Mutating a minibinder against a Xylariales AA1-like domain-containing protein

The target is an AA1-like domain-containing protein from Xylariales.

Target sequence: MSPIVRPILALAFVNFGISAPLEPCGKLPSWTLRHLNITTRDEVGSTGTAGFEFTYNLTNQTESITCPLHSNYRCTITGTQTDNSTVIEIQIGLGMLYLSVIQALNCGDNGSTTFVGSSEVNVDCDTVRFGAQTCTADSATLQGVADV

Starting binder, the first template: QSLIEQLLRHFRHLLLGVESEDAKELNKRFREYVKKNKVYDSDKFSDEEKEKAEKKLKEFLRQLIEIKKKE

Computed backbone of the complex, before any changes:
Amino acid sequence: MSPIVRPILALAFVNFGISAPLEPCGKLPSWTLRHLNITTRDEVGSTGTAGFEFTYNLTNQTESITCPLHSNYRCTITGTQTDNSTVIEIQIGLGMLYLSVIQALNCGDNGSTTFVGSSEVNVDCDTVRFGAQTCTADSATLQGVADV
Amino acid sequence: QSLIEQLLRHFRHLLLGVESEDAKELNKRFREYVKKNKVYDSDKFSDEEKEKAEKKLKEFLRQLIEIKKKE
């Protein structure tokens, strides 16, 4: 066993010590949001949060996300703790939840490839006290398409 | 739901809330392409026509994603 192989093996330990590698480009990514709870503090949806569990289905990694609302029941996460290339966008309108996910994956020799998924999900919304609203959905799974 | 239908939906969803002039121009070109090539009738496309449309729609998505990265 040459000394060169031993340093390479040690670097491989560092790479495997955090998470399993993604399997990009030979298999389409998908994502699941669970226990989605969106709470507004006003009637126009400009303040409040969306909370959910977010799973990267290719690697079975799960992260809890809190997404602050900015305007019109919309929030955007640019870069998650698990993957800084992931963008998640949520918007609610007329009893529907509009979800999108963009993720860049490394496809080996072809470099980074971007995948997008989106879904429309019915939400159950109740007005809590003083005009605030809570909207929930149990789960939504988005299939990645478009190696863009 | 076909891949073409999914790509059309993804473009419309990603366009929500985007107000830049670049996105408006891209949407105009997207709508003209979809109308001119009758993309809503894609269930009648040959395999070659489907592949060509899918490639073009992915290009529109790529451009929209780049515009959103600037915002």

All structures and binding effects here are computed, not measured.

The first design carries L61V in binder helix 3, where the leucine only grazes target V116, A146 and V148. Predicted affinity is lower, and the variant cannot be placed reliably on the target. Valine is shorter and less suited to a helix, so it may weaken the binder's own packing. The template keeps L61.

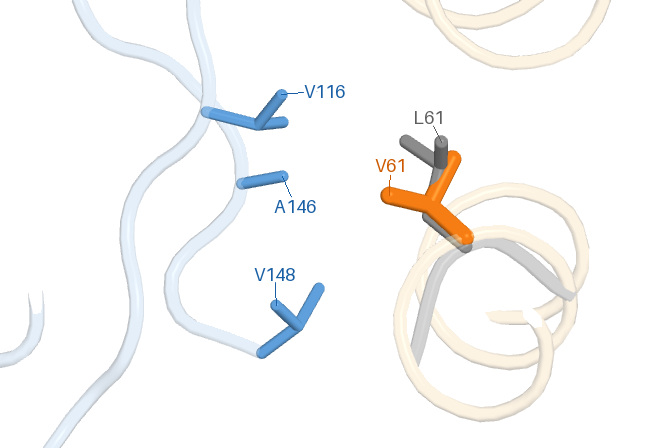
L61V laid onto the template's pose near target V116, A146 and V148, with the old side chain gray, the new one orange and target residues blue. Throughout, dashed lines are the polar contacts of just the one model drawn; the description keeps to bonds found in a majority of the models.

K68Q changes a helix 3 lysine that forms a salt bridge with target E89. The mutation is predicted to destabilize the complex greatly and is dropped. No dependable pose emerges, but neutral glutamine cannot form an ion pair, which is the likely cost.

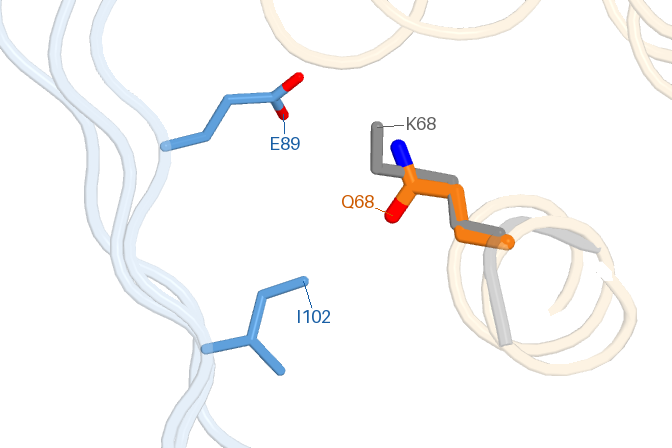
K68Q overlaid on the template's pose, with target E89 and I102.

H10I and E21P come together. Binder H10, in helix 1, rests against target V116, G117, S118 and V145 and hydrogen bonds to S118, while E21 in helix 2 has no lasting target contact. Predicted binding is sharply reduced, the pose is uncertain, and the pair is discarded. Proline lacks a backbone NH and could disturb helix 2, though this design cannot separate the two effects.

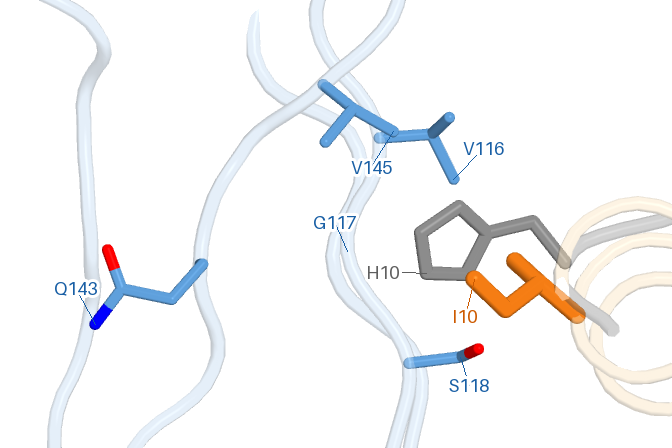
H10I on the template's pose, beside target V116, G117, S118 and V145.

The next design pairs L3N with R62Y. L3 in helix 1 touches target V145, and R62 in helix 3 lies against target V148 and hydrogen bonds to its backbone. Predicted affinity is much lower, with no trustworthy pose, so neither is kept. Asparagine is a poor partner for valine, and tyrosine lacks arginine's flexible, charged reach. Either could be responsible.

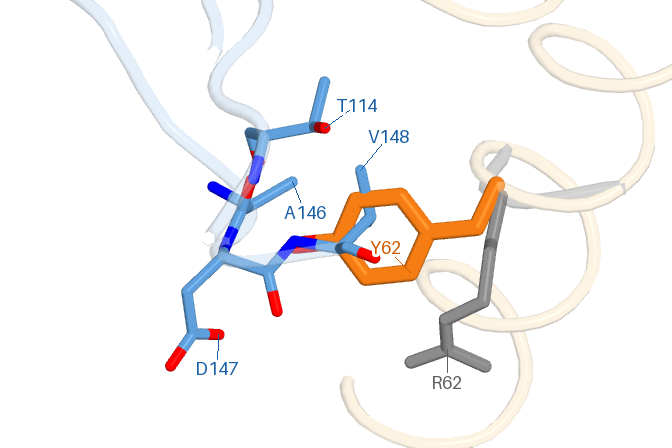
R62Y superimposed on the template's pose, near target A146, D147 and V148.

H10Q on its own replaces the histidine that covers target V116 to S118 and V145. Predicted binding is essentially unchanged, and the template stays. Glutamine touches target V116 and V145 and hydrogen bonds to the V116 backbone. Elsewhere, binder K58 gains a bond to the target A146 backbone, while binder R9 loses one to the S118 backbone. Histidine's own bonds to S118 appear to be replaceable.

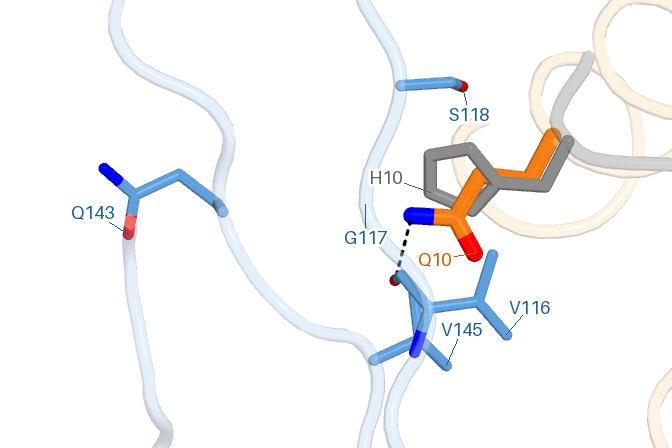
H10Q with target V116, G117, S118, Q143 and V145.

K58L alters a helix 3 lysine that sits against target A146. This is expected to reduce affinity severely, and it is not carried forward. The binding mode is unresolved. Leucine could offer a nonpolar contact, but its side chain cannot donate a hydrogen bond, which may matter beside the exposed carbonyls of the target's C-terminal tail.

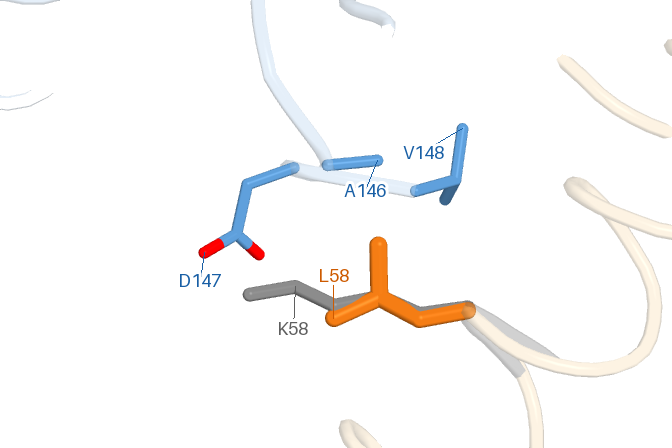
K58L laid onto the template's pose, with target A146, D147 and V148.

In L7S with L16M, the helix 1 leucine L7 brushes target V145 and A146, and L16, in the following loop, leans on target Y98. The pair is predicted to destabilize the complex strongly and is left behind. Without a reliable pose the cause is open: serine removes hydrophobic bulk, and the more flexible methionine may settle less well against the tyrosine ring.

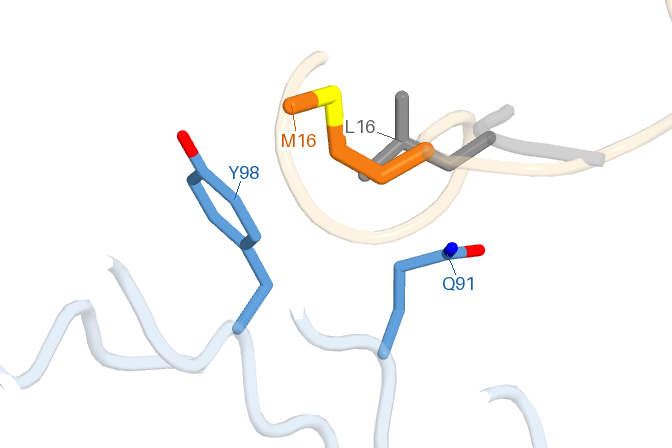
L16M next to target Q91 and Y98.

Now H10I is combined with E25K. H10 contacts target V116, G117, S118 and V145, and E25 in helix 2 makes no persistent target contact. Predicted affinity is much higher, and this becomes the template. I10 lies against target V116, G117 and V145, giving up the S118 bonds, while K25 stays off the interface. Binder K58 gains a hydrogen bond to the target A146 backbone, and binder L14 loosens from target I102 and V116.

Isoleucine plausibly suits a patch of two valines and a glycine, but neither mutation is tested alone, so the credit is shared. The result does suggest that proline was the problem in the earlier H10I design.

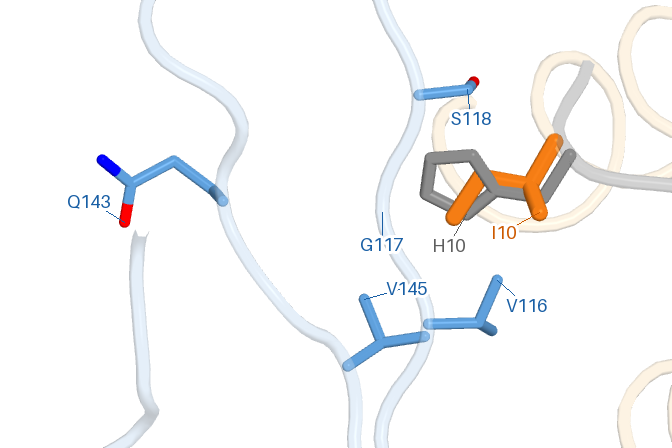
H10I among target V116, G117, S118, Q143 and V145.

I10F changes the isoleucine now seated on target V116, G117 and V145. Predicted binding is greatly reduced, so I10 stays. No clear pose is found. Hydrophobicity alone is evidently not enough, and a phenyl ring may be too large for a site that accommodates histidine, glutamine and isoleucine.

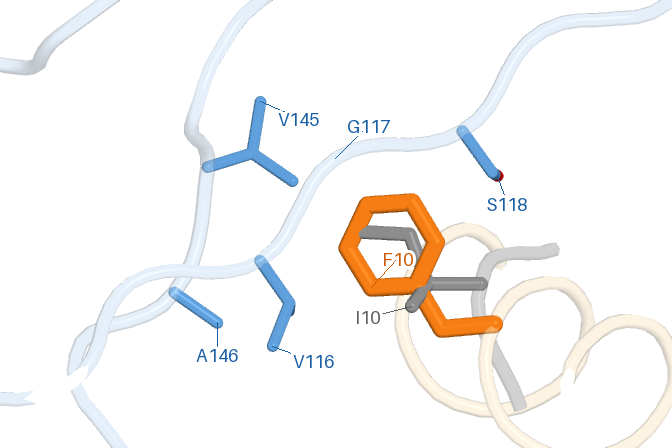
I10F with target V116, G117, S118, V145 and A146.

D41E lengthens an acidic residue in a binder loop with no steady contact to the target. It is predicted to stabilize the complex and joins H10I and E25K in the template. E41 also stays clear of the target, so the contacts do not explain the gain. An effect on the binder's own conformation is possible.

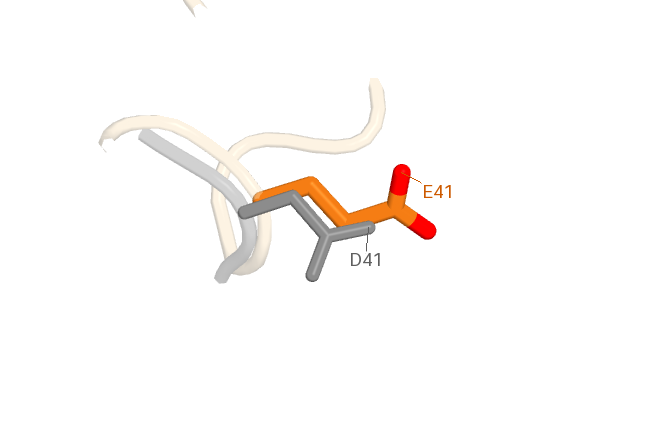
D41E, with no target residue close enough to be drawn.

L7I and G17E are made together. In the current template L7 touches target V145, and G17, in the loop after helix 1, makes a backbone hydrogen bond to target R74. Predicted affinity is far lower, and both are rejected. I7 still touches V145. E17 hydrogen bonds to target S100, but loses the R74 bond and presses against target E89. Repulsion between the two carboxylates is the likelier cause, although L7I may contribute.

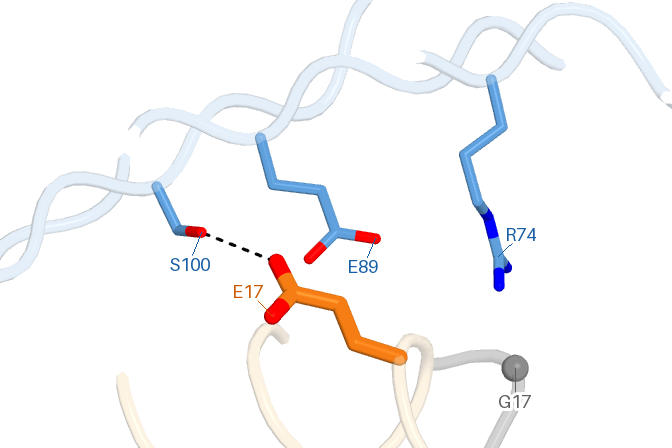
G17E near target R74, E89 and S100, with the old binder laid onto the new pose.

I65Y with K68R changes two helix 3 residues, the isoleucine resting on target I102 and the lysine paired with target E89. Together they are expected to reduce affinity heavily, and the template is retained. The complex cannot be modelled with confidence. Both replacements are bulkier, so crowding is plausible, but the blame cannot be divided.

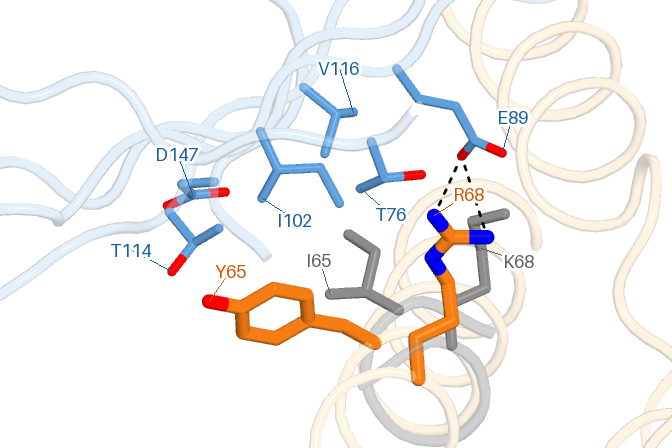
I65Y and K68R, with target residues including E89, I102, T114 and V116.

R9N shortens a helix 1 arginine that hydrogen bonds to the backbone of target S118. Predicted binding is about the same, and the template keeps R9. Asparagine only skims S118, and binder Q6 and L7 lose contact with target V145. The arginine's hydrogen bond therefore seems dispensable.

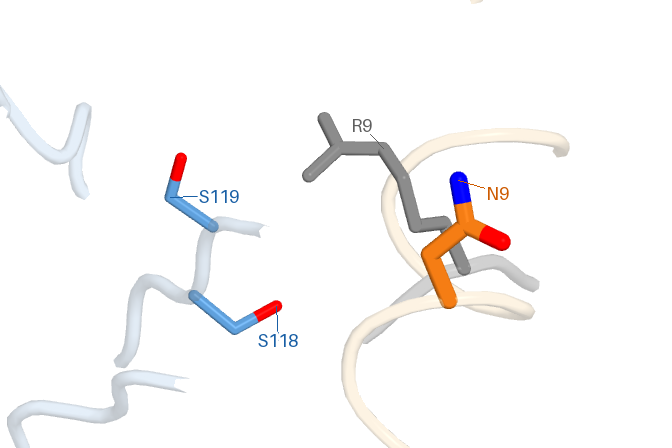
R9N beside target S118 and S119.

The next pair is H13F and R62K. H13 in helix 1 lies across target Y98, S118, S119 and E120, hydrogen bonding to S118 and E120. In this template R62 bonds to the target D147 backbone. Predicted affinity is much lower, so neither is adopted. F13 covers the same residues without the hydrogen bonds, K62 has no stable target contact, and binder K58 loses its bond to target A146. Polar interactions disappear at both sites, and either loss could account for the drop.

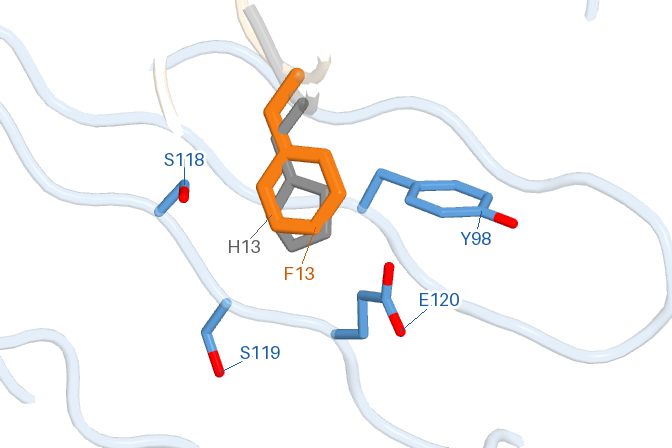
H13F against target Y98, S118, S119 and E120.

R9Y puts an aromatic ring in place of the arginine bonded to the target S118 backbone. The complex is predicted to be strongly destabilized, and R9 remains. Y9 spreads over target S118, S119 and E120 and bonds to the E120 backbone. However, binder H13 loses contact with target S119, and binder K58 and R62 lose their bonds to the target's tail. Since asparagine is tolerated here, the ring probably does harm by shifting the binder off its other contacts.

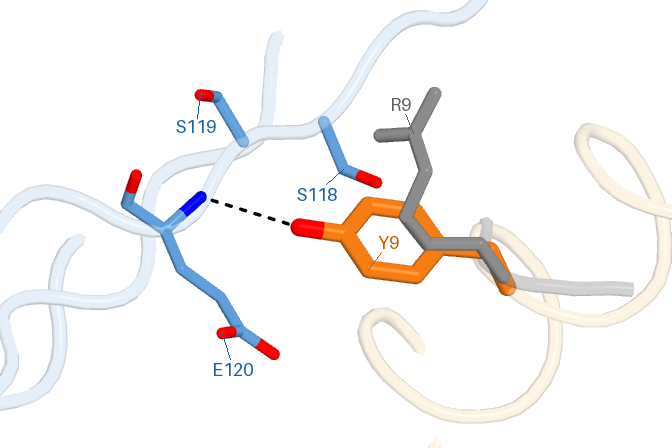
R9Y with target S118, S119 and E120.

L14Y enlarges a helix 1 leucine that now only lightly touches target S100 and V116. Predicted binding is markedly reduced, and the mutation is dropped. Tyrosine contacts target S100, I102 and V116 and hydrogen bonds to the backbone of V101 and G117. Meanwhile binder L7 leaves target V145, and binder R62 loses its bond to target D147. The larger side chain may act as a wedge, gaining local contacts at the expense of the overall fit.

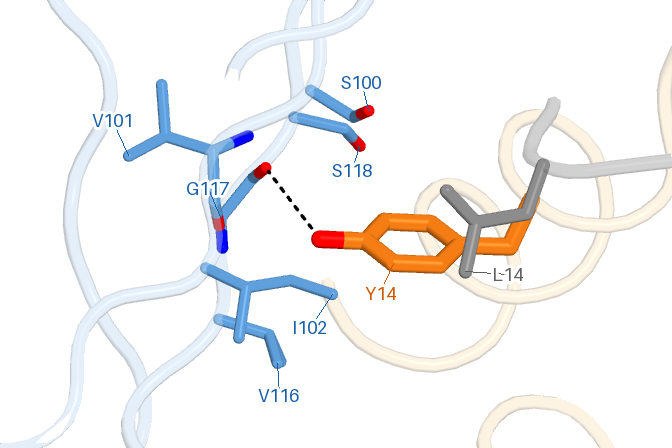
L14Y among target S100, V101, I102, V116, G117 and S118.

K68R alone keeps the positive charge on the residue paired with target E89. Predicted affinity is lower, so the template keeps lysine. Arginine still forms the salt bridge, and the contacts give no clear explanation. Taken with K68Q, this suggests that charge matters and that lysine's slimmer tip also fits better.

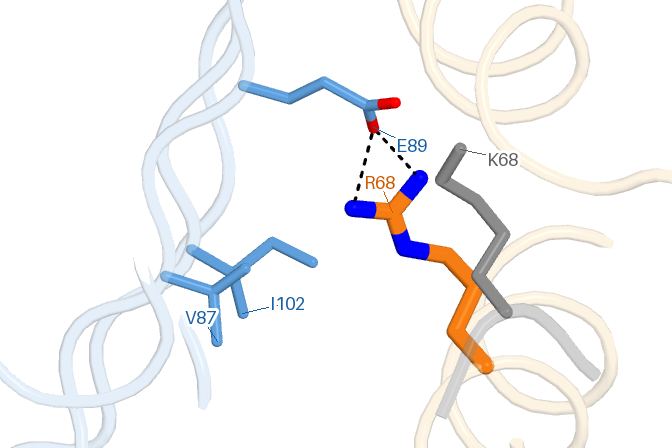
K68R with target V87, E89 and I102.

R9S is paired with L61K. R9 bonds to the target S118 backbone, and L61 makes only glancing contact with target V116. The design is expected to reduce affinity substantially, yields no credible pose, and is discarded. Because position 9 tolerates the short asparagine, suspicion falls on the charge introduced at the probably sheltered position 61, though neither mutation is isolated.

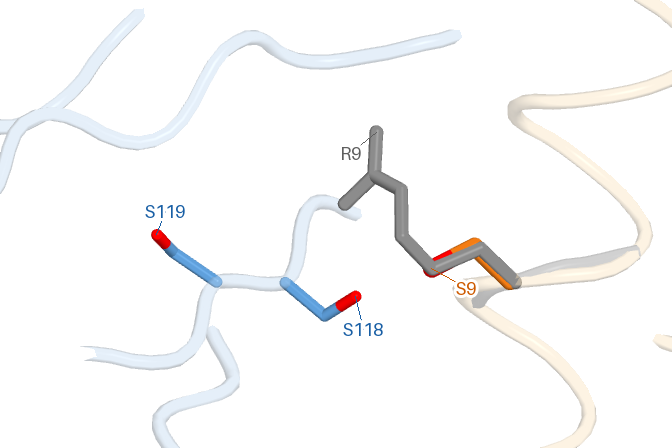
R9S overlaid on the template's pose, near target S118 and S119.

L16W and R62N replace the loop leucine on target Y98 and the arginine bonded to the target D147 backbone. Predicted binding is greatly reduced, and the template stands. W16 touches target Q91 instead of Y98, and binder G17 loses its bond to target R74. N62 touches target V148 but makes no bond to D147. The tryptophan may displace the loop, and asparagine may be too short to reach that backbone.

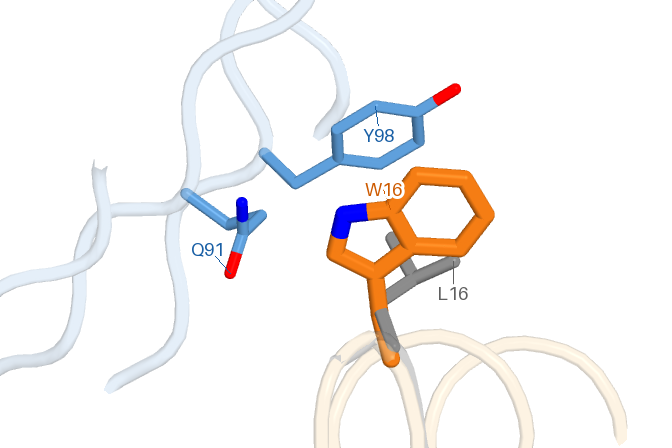
L16W beside target Q91 and Y98.

The best design overall carries H10I, E25K and D41E. Its predicted affinity is much higher than that of the starting binder, and its interface is modelled with confidence.

Final binder: QSLIEQLLRIFRHLLLGVESEDAKKLNKRFREYVKKNKVYESDKFSDEEKEKAEKKLKEFLRQLIEIKKKE

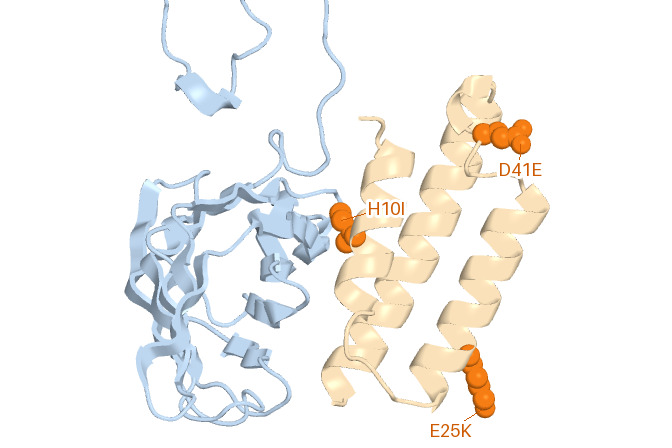
The whole final complex, with the target pale blue, the binder pale orange and side chains that differ from the start as orange spheres.

For this target, the predictions favor compact hydrophobic side chains against its strands and tail. Binder I10 covers target V116, G117 and V145, with binder L3, Q6 and L7 also meeting V145. Binder L16 rests on target Y98 and binder I65 on target I102, and leucine is preferred at binder positions 14 and 61. Off the interface, the best design has K25 and E41, for reasons the contacts do not reveal.

Around that patch, the predictions favor keeping the polar contacts: binder H13 with target S118 and E120, the G17 backbone with target R74, K58 and R62 with the backbone of the target's tail, and above all lysine at 68 opposite target E89. Evidence for positions 3, 7, 13, 16, 17, 62 and 65 comes only from paired mutations, so it is less firm. Binder position 9 accepts arginine or asparagine. The predictions argue against large aromatics at binder positions 9, 10 and 14, even when they add contacts, and more tentatively against an acid facing target E89 or a proline in helix 2.